Q: How does a binder grip a site that mixes acidic side chains, exposed backbone and small hydrophobic patches, mostly on loops? The target is a DUF4352 domain-containing protein from Streptomyces, and the design is an 81-residue minibinder.

Target: MDESDGSRAAGATTAIAYEQPVARGSVQPEEEFGSEQAGYVWAALEVKVCSTEGQEVYVNNTPWSLAYADGARVEPSSVTYGDFPRPEYPIGDTAVRVGDCVRGKIVFPVPGNQRPERVVYAPPSSDAVEWSVPSV

Starting binder: QTILELITEGVYYALKYGEDYHEVFPLPNGILLIVDLKVRGTNDPILVMREFDIKAGRFIDERRIRAKDFLRRYYPYLLNQ

Predicted structure:
């Protein structure tokens, strides 16, 4: 289900949709990151970040995280596979020119039996913005 | 010395000296592991590892990871050599 209901910054940043699980070939999070991630699945968050005025901005996936009811936080996967869902949100610093946007999917290794409460966007240059993740 | 240790060393020296890194490693079953790191012209180098199936004539896998994250994960292991 393609849903987003978090608070929105005016024209700058949007959490568009959250999907859990998403398909990925034969490698699951446990195989990549070890036994502490047994039962984890891949999840995808589609986002859009725009630069509306001022200077160009640099974006990457590191300011995005998922927040759980028990206080746990999950960061984006440090490894990106070629068969992850498209379009891909940049993993390395990418310039967004004034008047332009970048849109794509960020993949997270998440517990397969839980859904996050919130998406958190916390860039170093501004206050954090959060969105509620819809229940299924 | 394992392929992972060789790649880790290659990434380390590529970042240290500011030079691109490229290597090809034969794997079992006719697969080539092709490793690339472009350091010149970027502040945030991304390590790209692809598998090419020689018989099929096509790429069958791609993994990408920020070079600094790769070294964070594997650099202490290299120092114990």
């Amino acid at each position: 289900m393609d849903e987003s209901d978090g608070s929105r910054a005016a024209g700058a940043t949007t959490a568009i949709a959250y999907e859990q699980p998403v398909a990925r070939g034969s490698v699951q999070p446990e195989e990549e990151f070890g036994s502490e991630q047994a039962g984890y699945v891949w999840a995808a968050l589609e986002v859009k970040v725009c630069s509306t005025e001022g200077q160009e901005v640099y974006v990457n996936n590191t300011p995005w995280s998922l927040a759980y009811a028990d206080g746990a936080r999950v960061e984006p996967s440090s490894v990106t596979y070629g068969d992850f869902p498209r379009p891909e949100y940049p993993i390395g610093d990418t310039a967004v020119r004034v008047g332009d946007c970048v849109r794509g999917k960020i993949v997270f290794p998440v517990p397969g039996n839980q859904r996050p409460e919130r998406v958190v966007y916390a860039p170093p240059s501004s206050d954090a913005v959060e969105w509620s993740v819809p229940s299924v | 010395q394992t392929i992972l240790e060789l790649i880790t060393e290659g990434v380390y020296y590529a970042l240290k000296y500011g030079e691109d890194y490229h290597e090809v490693f034969p794997l079992p079953n006719g697969i080539l592991l092709i490793v690339d790191l472009k350091v010149r012209g970027t502040n945030d180098p991304i390590l790209v590892m692809r598998e090419f199936d020689i018989k099929a004539g096509r790429f069958i896998d791609e993994r990408r990871i920020r070079a600094k994250d790769f070294l964070r994960r594997y650099y202490p292991y290299l120092l114990n050599q």

A: It has to repay the cost of stripping water from polar groups. Here the binder's fourth strand pairs with the target backbone at T80 and G82, while the binder's R63 and R73 form salt bridges with target E32. All structures and outcomes here are computed predictions, not measurements.

Q: Does R63W+I65W undermine what the starting design does well?

A: No, it is predicted to keep pace, and the start remains the best design so far. Both tryptophans sit on the fourth strand and keep their predecessors' packing against the target, W63 with V79 and Y81, W65 with S78 and V79. The salt bridges from positions 63 and 73 to E32 disappear, but new packing against target G92, T62 and S78 may compensate.

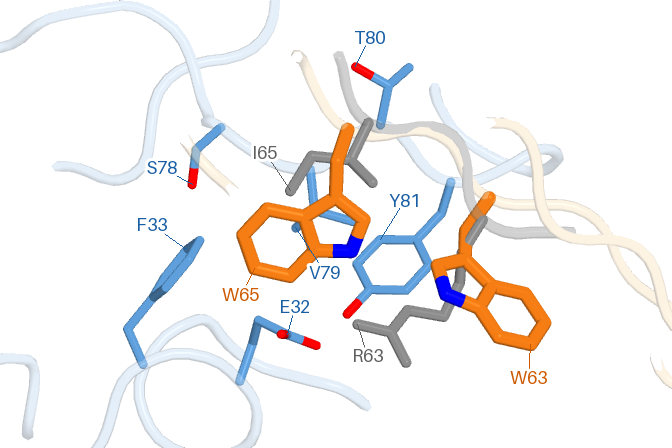
R63W+I65W near target E32, S78, V79 and Y81, with old side chains in gray, new ones in orange and target residues in blue. The close-ups each come from a single predicted structure, whose polar contacts are dashed; only those that persist from model to model count as bonds in the text.

Q: Following R73V, how does the binder compare?

A: It is predicted to bind worse. From the binder's second helix, R73 reaches the side chain and backbone of target E32 and rests against F33. Short, uncharged valine makes no lasting contact, and binder I65 also loses target V79.

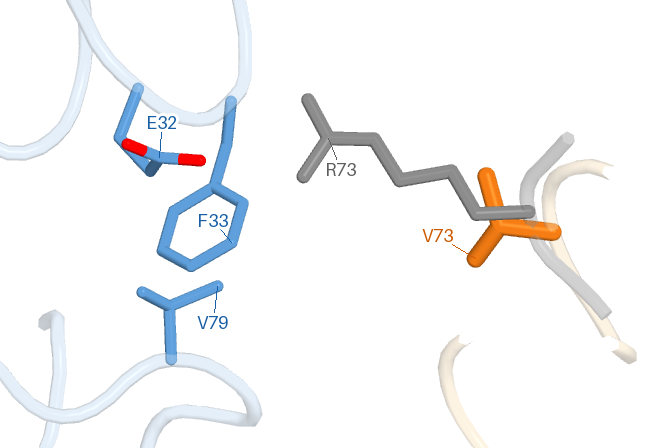
R73V with target E32, F33 and V79.

Q: What does I46Y+R66L do to affinity?

A: It lowers predicted affinity. On the third strand, tyrosine meets target I91 as isoleucine does. On the fourth, leucine cannot reproduce R66's hydrogen bonds to target N61 and the I91 backbone. Binder D44 also loses its bond to the target's D93 backbone, although binder N43 gains one to D93. Either replacement could be responsible.

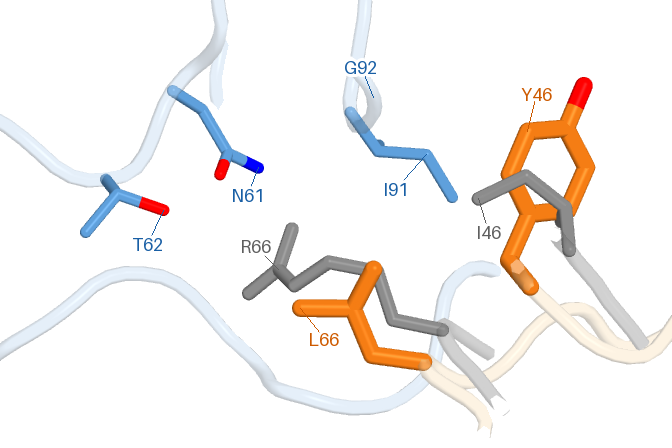
I46Y+R66L with target N61, T62, I91 and G92.

Q: Is R63E+I65V an improvement or a regression?

A: A large predicted regression, with no reliable bound arrangement to inspect. Glutamate plausibly repels target E32, which R63 attracts, and valine offers less surface to target S78 and V79. Their effects cannot be separated.

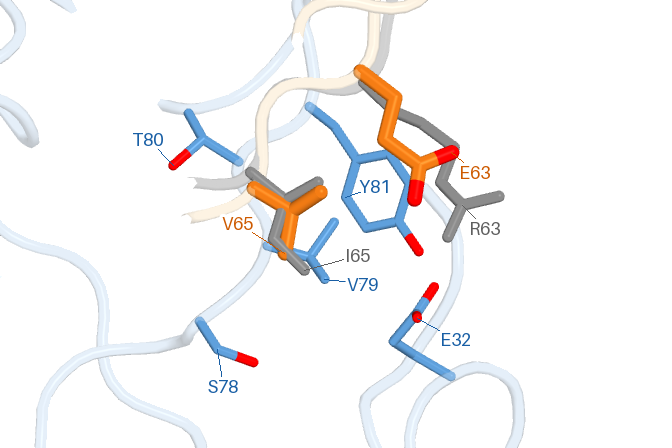
R63E+I65V with target E32, S78, V79 and Y81.

Q: Is the R73E variant a weaker or stronger partner?

A: Weaker, by prediction. Glutamate gives up target E32 and F33 and only grazes S78. Since neutral valine also does worse here, losing arginine's interactions may be explanation enough, without invoking repulsion.

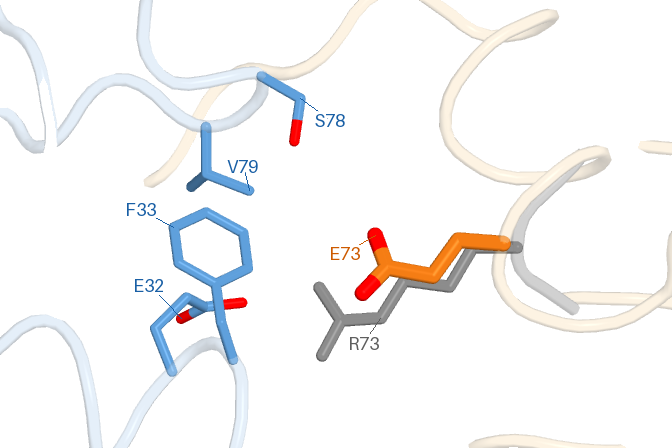
R73E with target E32, F33 and S78.

Q: Does R66Q undermine the best design so far?

A: Yes, severely in the prediction, and the binder's placement becomes uncertain. Glutamine can donate hydrogen bonds, but it is shorter and uncharged. Arginine's reach and broad guanidinium group probably suit the span between target N61 and the I91 backbone.

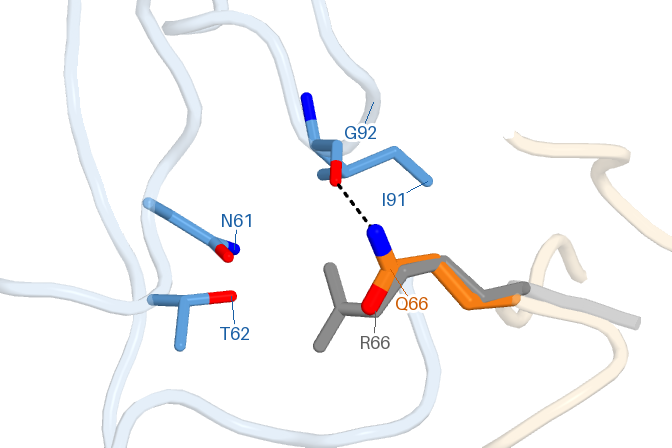
R66Q with target N61, T62, I91 and G92.

Q: How does the binder compare following D61S?

A: Predicted binding is comparable, so the starting design stays. On the fourth strand, the binder's D61 only brushes target Y81, and serine has no persistent contact, leaving little to gain or lose.

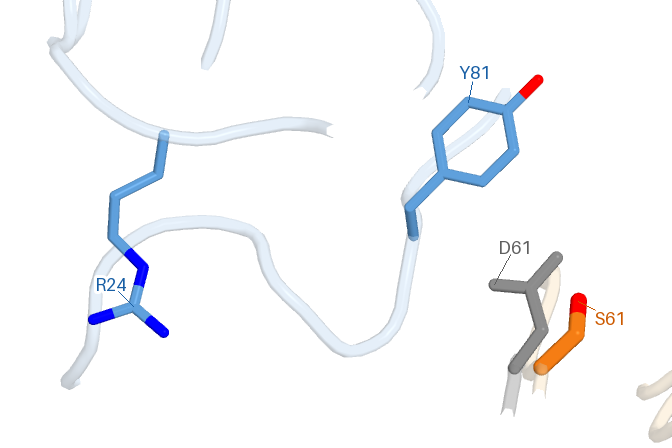
D61S with target R24 and Y81.

Q: What does N43R do to affinity?

A: It raises predicted affinity, and this variant becomes the best design so far. The binder's loop asparagine has no regular partner, whereas arginine lies against target Y58 and D93 and forms a salt bridge with D93. A long, positive side chain seems well suited to an aromatic ring beside a carboxylate.

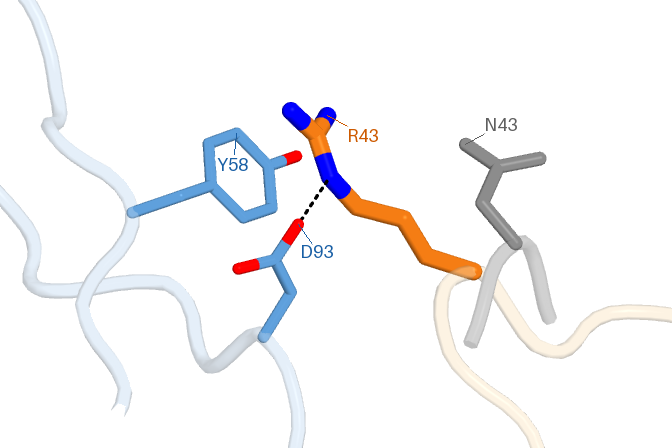
N43R with target Y58 and D93.

Q: Is R66I+D69Q an improvement or a regression on the N43R design?

A: A large regression in predicted binding. Isoleucine keeps contact with target I91 but cannot hydrogen-bond to its backbone or to N61, and binder D44 loses target G92 and D93. Position 69, on the second helix, skims target S78 either way. That points toward position 66, though the pair does not isolate it.

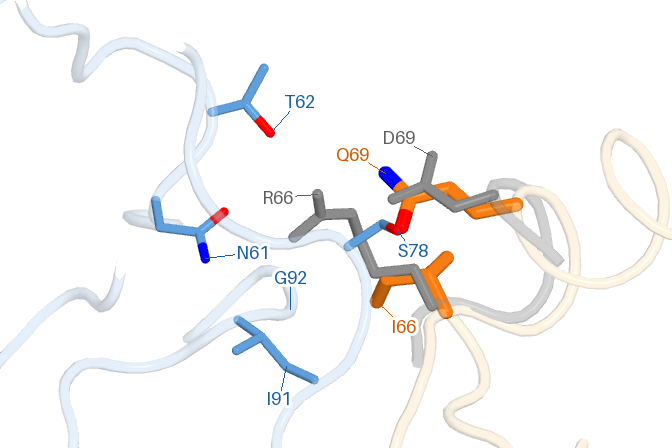
R66I+D69Q with target N61, S78 and I91.

Q: Is R43L+D44Y a weaker or stronger partner?

A: Weaker, the prediction suggests. Leucine forfeits the salt bridge and hardly reaches target Y58 or D93. Tyrosine still lies against G92 and D93 but lacks D44's hydrogen bond to the D93 backbone. Hydrophobic bulk in this binder loop seems a poor exchange for polar contacts.

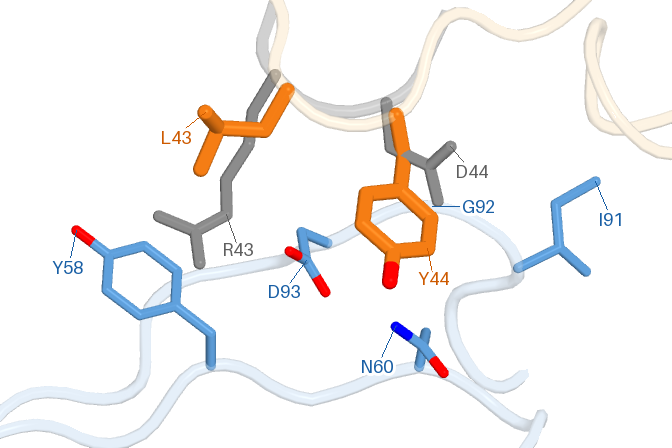
R43L+D44Y with target Y58, G92 and D93.

Q: Does I65Q+R66H undermine the existing interface?

A: Yes, predicted binding falls. Glutamine keeps target V79 but loses S78. Histidine preserves the hydrogen bond to the I91 backbone, but neither the packing there nor the bond to N61. Binder D44 again loses G92 and D93, so the change extends beyond the replaced pair.

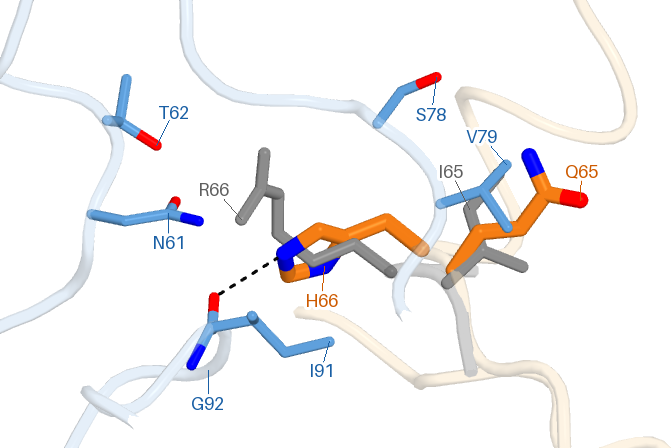
I65Q+R66H with target N61, S78, V79 and I91.

Q: Following T42A+R63K, how does the binder compare?

A: It is predicted to bind better, and both replacements join R43 in the best design so far. Lysine keeps arginine's salt bridge with target E32 and its packing with V79 and Y81. Loop position 42 has no stable target contact before or after. The contacts do not explain the gain, and neither replacement can take sole credit.

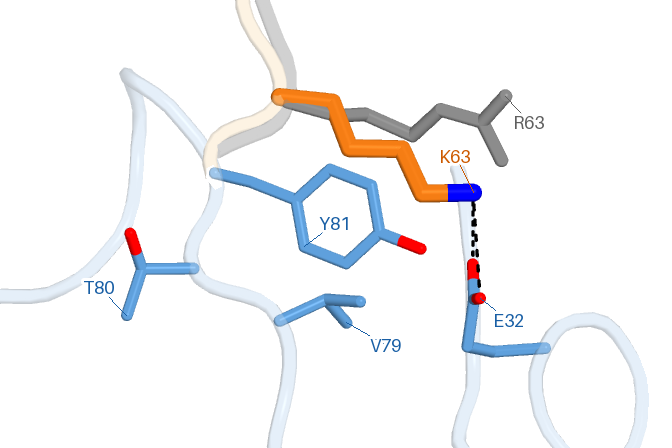
R63K with target E32, V79 and Y81.

Q: What does I65V+R73E do to affinity?

A: Predicted affinity drops. Valine, a carbon smaller than isoleucine, holds target V79 but loses S78, while glutamate abandons E32 and F33. R73E is unfavorable alone in the starting design, so valine's share is unclear.

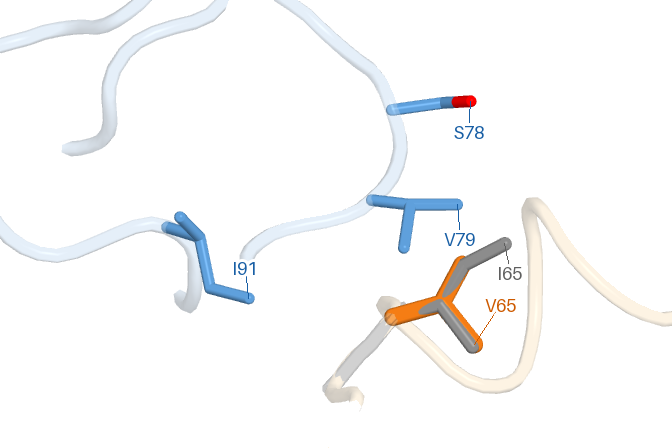
I65V with target S78, V79 and I91.

Q: Is D61Q+R66Q an improvement or a regression?

A: A predicted regression. The binder's Q61 settles against target Y81, which aspartate only brushes. Q66 keeps the packing and backbone hydrogen bond at I91 but misses target N61, suggesting that engaging I91 is only part of arginine's job.

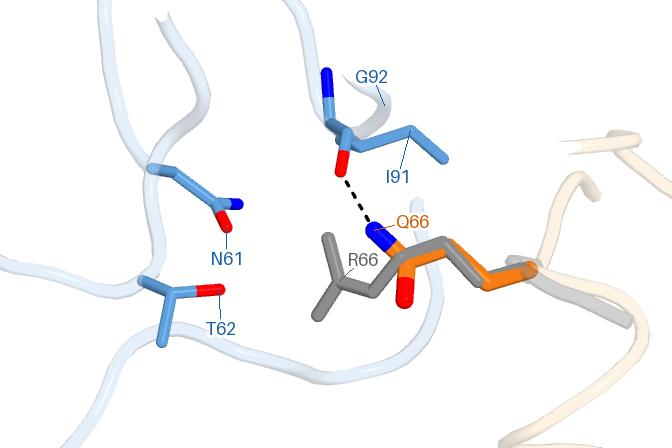
R66Q with target N61, T62 and I91.

Q: Is I65K+Y74R a weaker or stronger partner?

A: Much weaker, as modelled. Lysine keeps target V79 but loses S78, and position 74 on the second helix has no lasting target contact either way. Binder R73 leaves E32 and hydrogen-bonds to S78 instead. Extra positive charge apparently need not help at an acidic site, perhaps because it can displace an existing pairing.

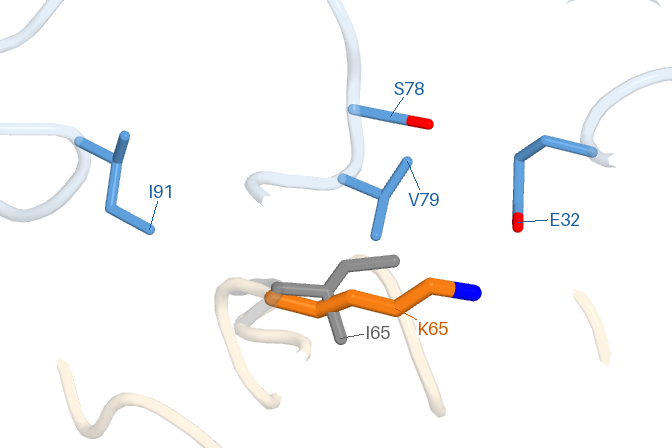
I65K with target E32, S78 and V79.

Q: Does K63R+R66Q undermine the best design so far?

A: Yes, predicted binding falls sharply. The restored R63 meets target V79 and Y81 but here misses E32, and Q66 retains only its bond to the I91 backbone. Binder D44, R64 and R73 also lose contacts with target D93, T80 and F33, respectively. R66Q is severely unfavorable alone, so this says little about lysine versus arginine.

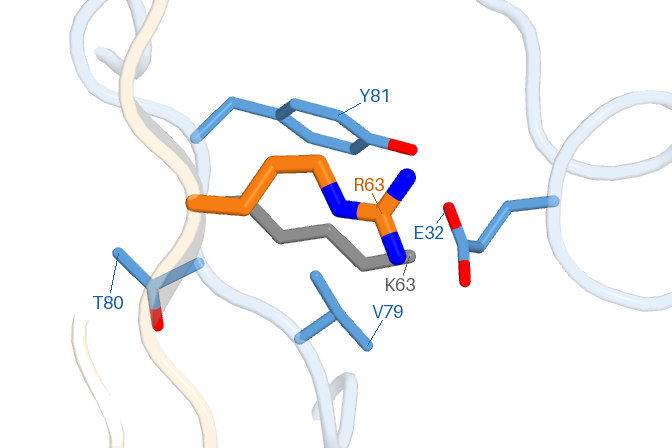
K63R with target E32, V79 and Y81.

Q: Following Q1R, how does binding compare?

A: It is predicted to be about the same, and the replacement is not kept. Neither residue at the binder's N-terminus has a steady target contact, so the added charge appears to lack a partner.

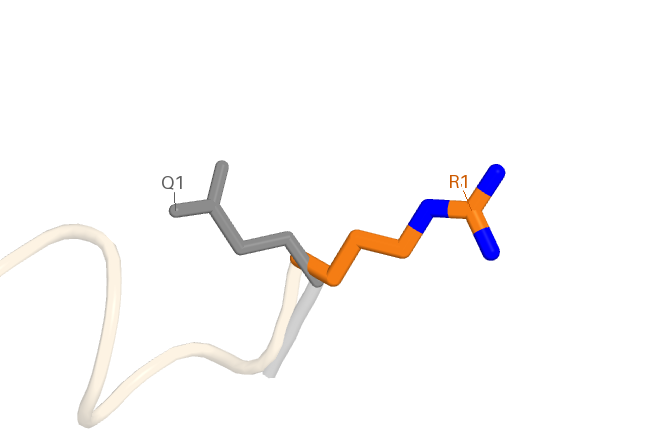
Q1R, with no target residue close enough to be drawn.

Q: What does D44N+I46V do to affinity?

A: It raises predicted affinity, and both replacements are kept. D44 touches target G92 and D93 and bonds to the D93 backbone. N44 gives up G92 and hydrogen-bonds to the D93 side chain, which plausibly suits a neutral amide better than another acid. Valine maintains contact with target I91, while binder R64 loses a hydrogen bond to T80 but keeps its backbone pairing. Neither replacement is tested alone.

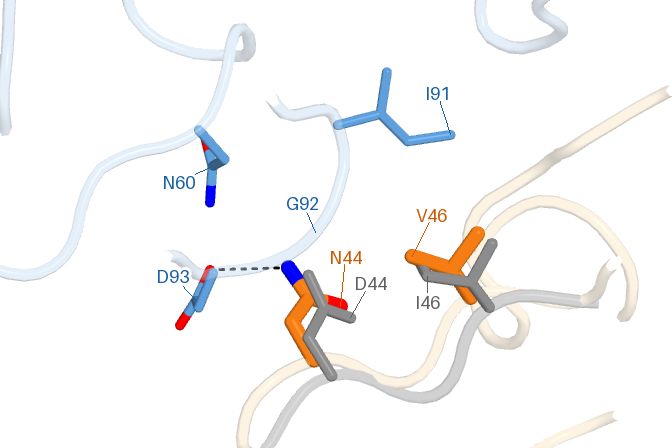
D44N+I46V with target I91, G92 and D93.

Q: Which design is best overall?

A: The one carrying T42A+N43R+D44N+I46V+R63K. It has a confidently modelled interface and is predicted to bind far better than the start.

Final binder: QTILELITEGVYYALKYGEDYHEVFPLPNGILLIVDLKVRGARNPVLVMREFDIKAGRFIDEKRIRAKDFLRRYYPYLLNQ

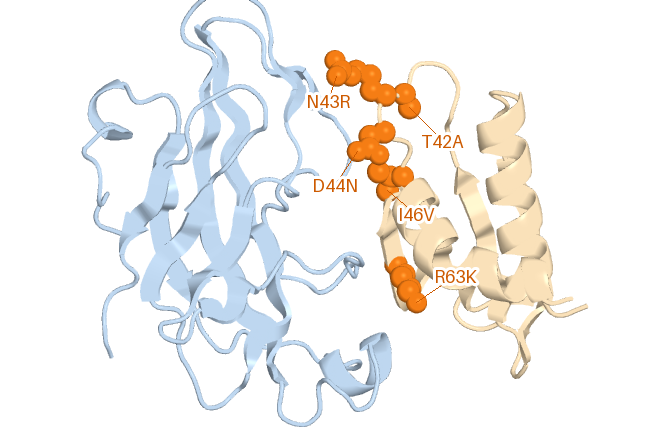
The final complex, with the target in pale blue, the binder in pale orange and side chains that differ from the start as orange spheres.

Q: What does this target want from a binder?

A: The predictions favor a strand paired with the target backbone at T80 and G82, through binder R64 and E62, surrounded by well-placed positive side chains. Binder R43 meets target D93 and Y58, R64 meets E88, and K63 and R73 meet E32, although the tryptophan variant keeps pace without the E32 bridges. R66 links target N61 to the I91 backbone, and every variant replacing it fares worse.

Between these, the predictions favor hydrophobic packing, with I65 against target S78 and V79, and V46 against I91. Neutral, hydrogen-bonding N44 beside target D93 is also favored, though only as part of a pair. They argue against acids facing E32, shorter side chains at 66 or 73, and trading the polar contacts at 43 and 44 for hydrophobic bulk. Positive charge added without a partner shows no predicted benefit.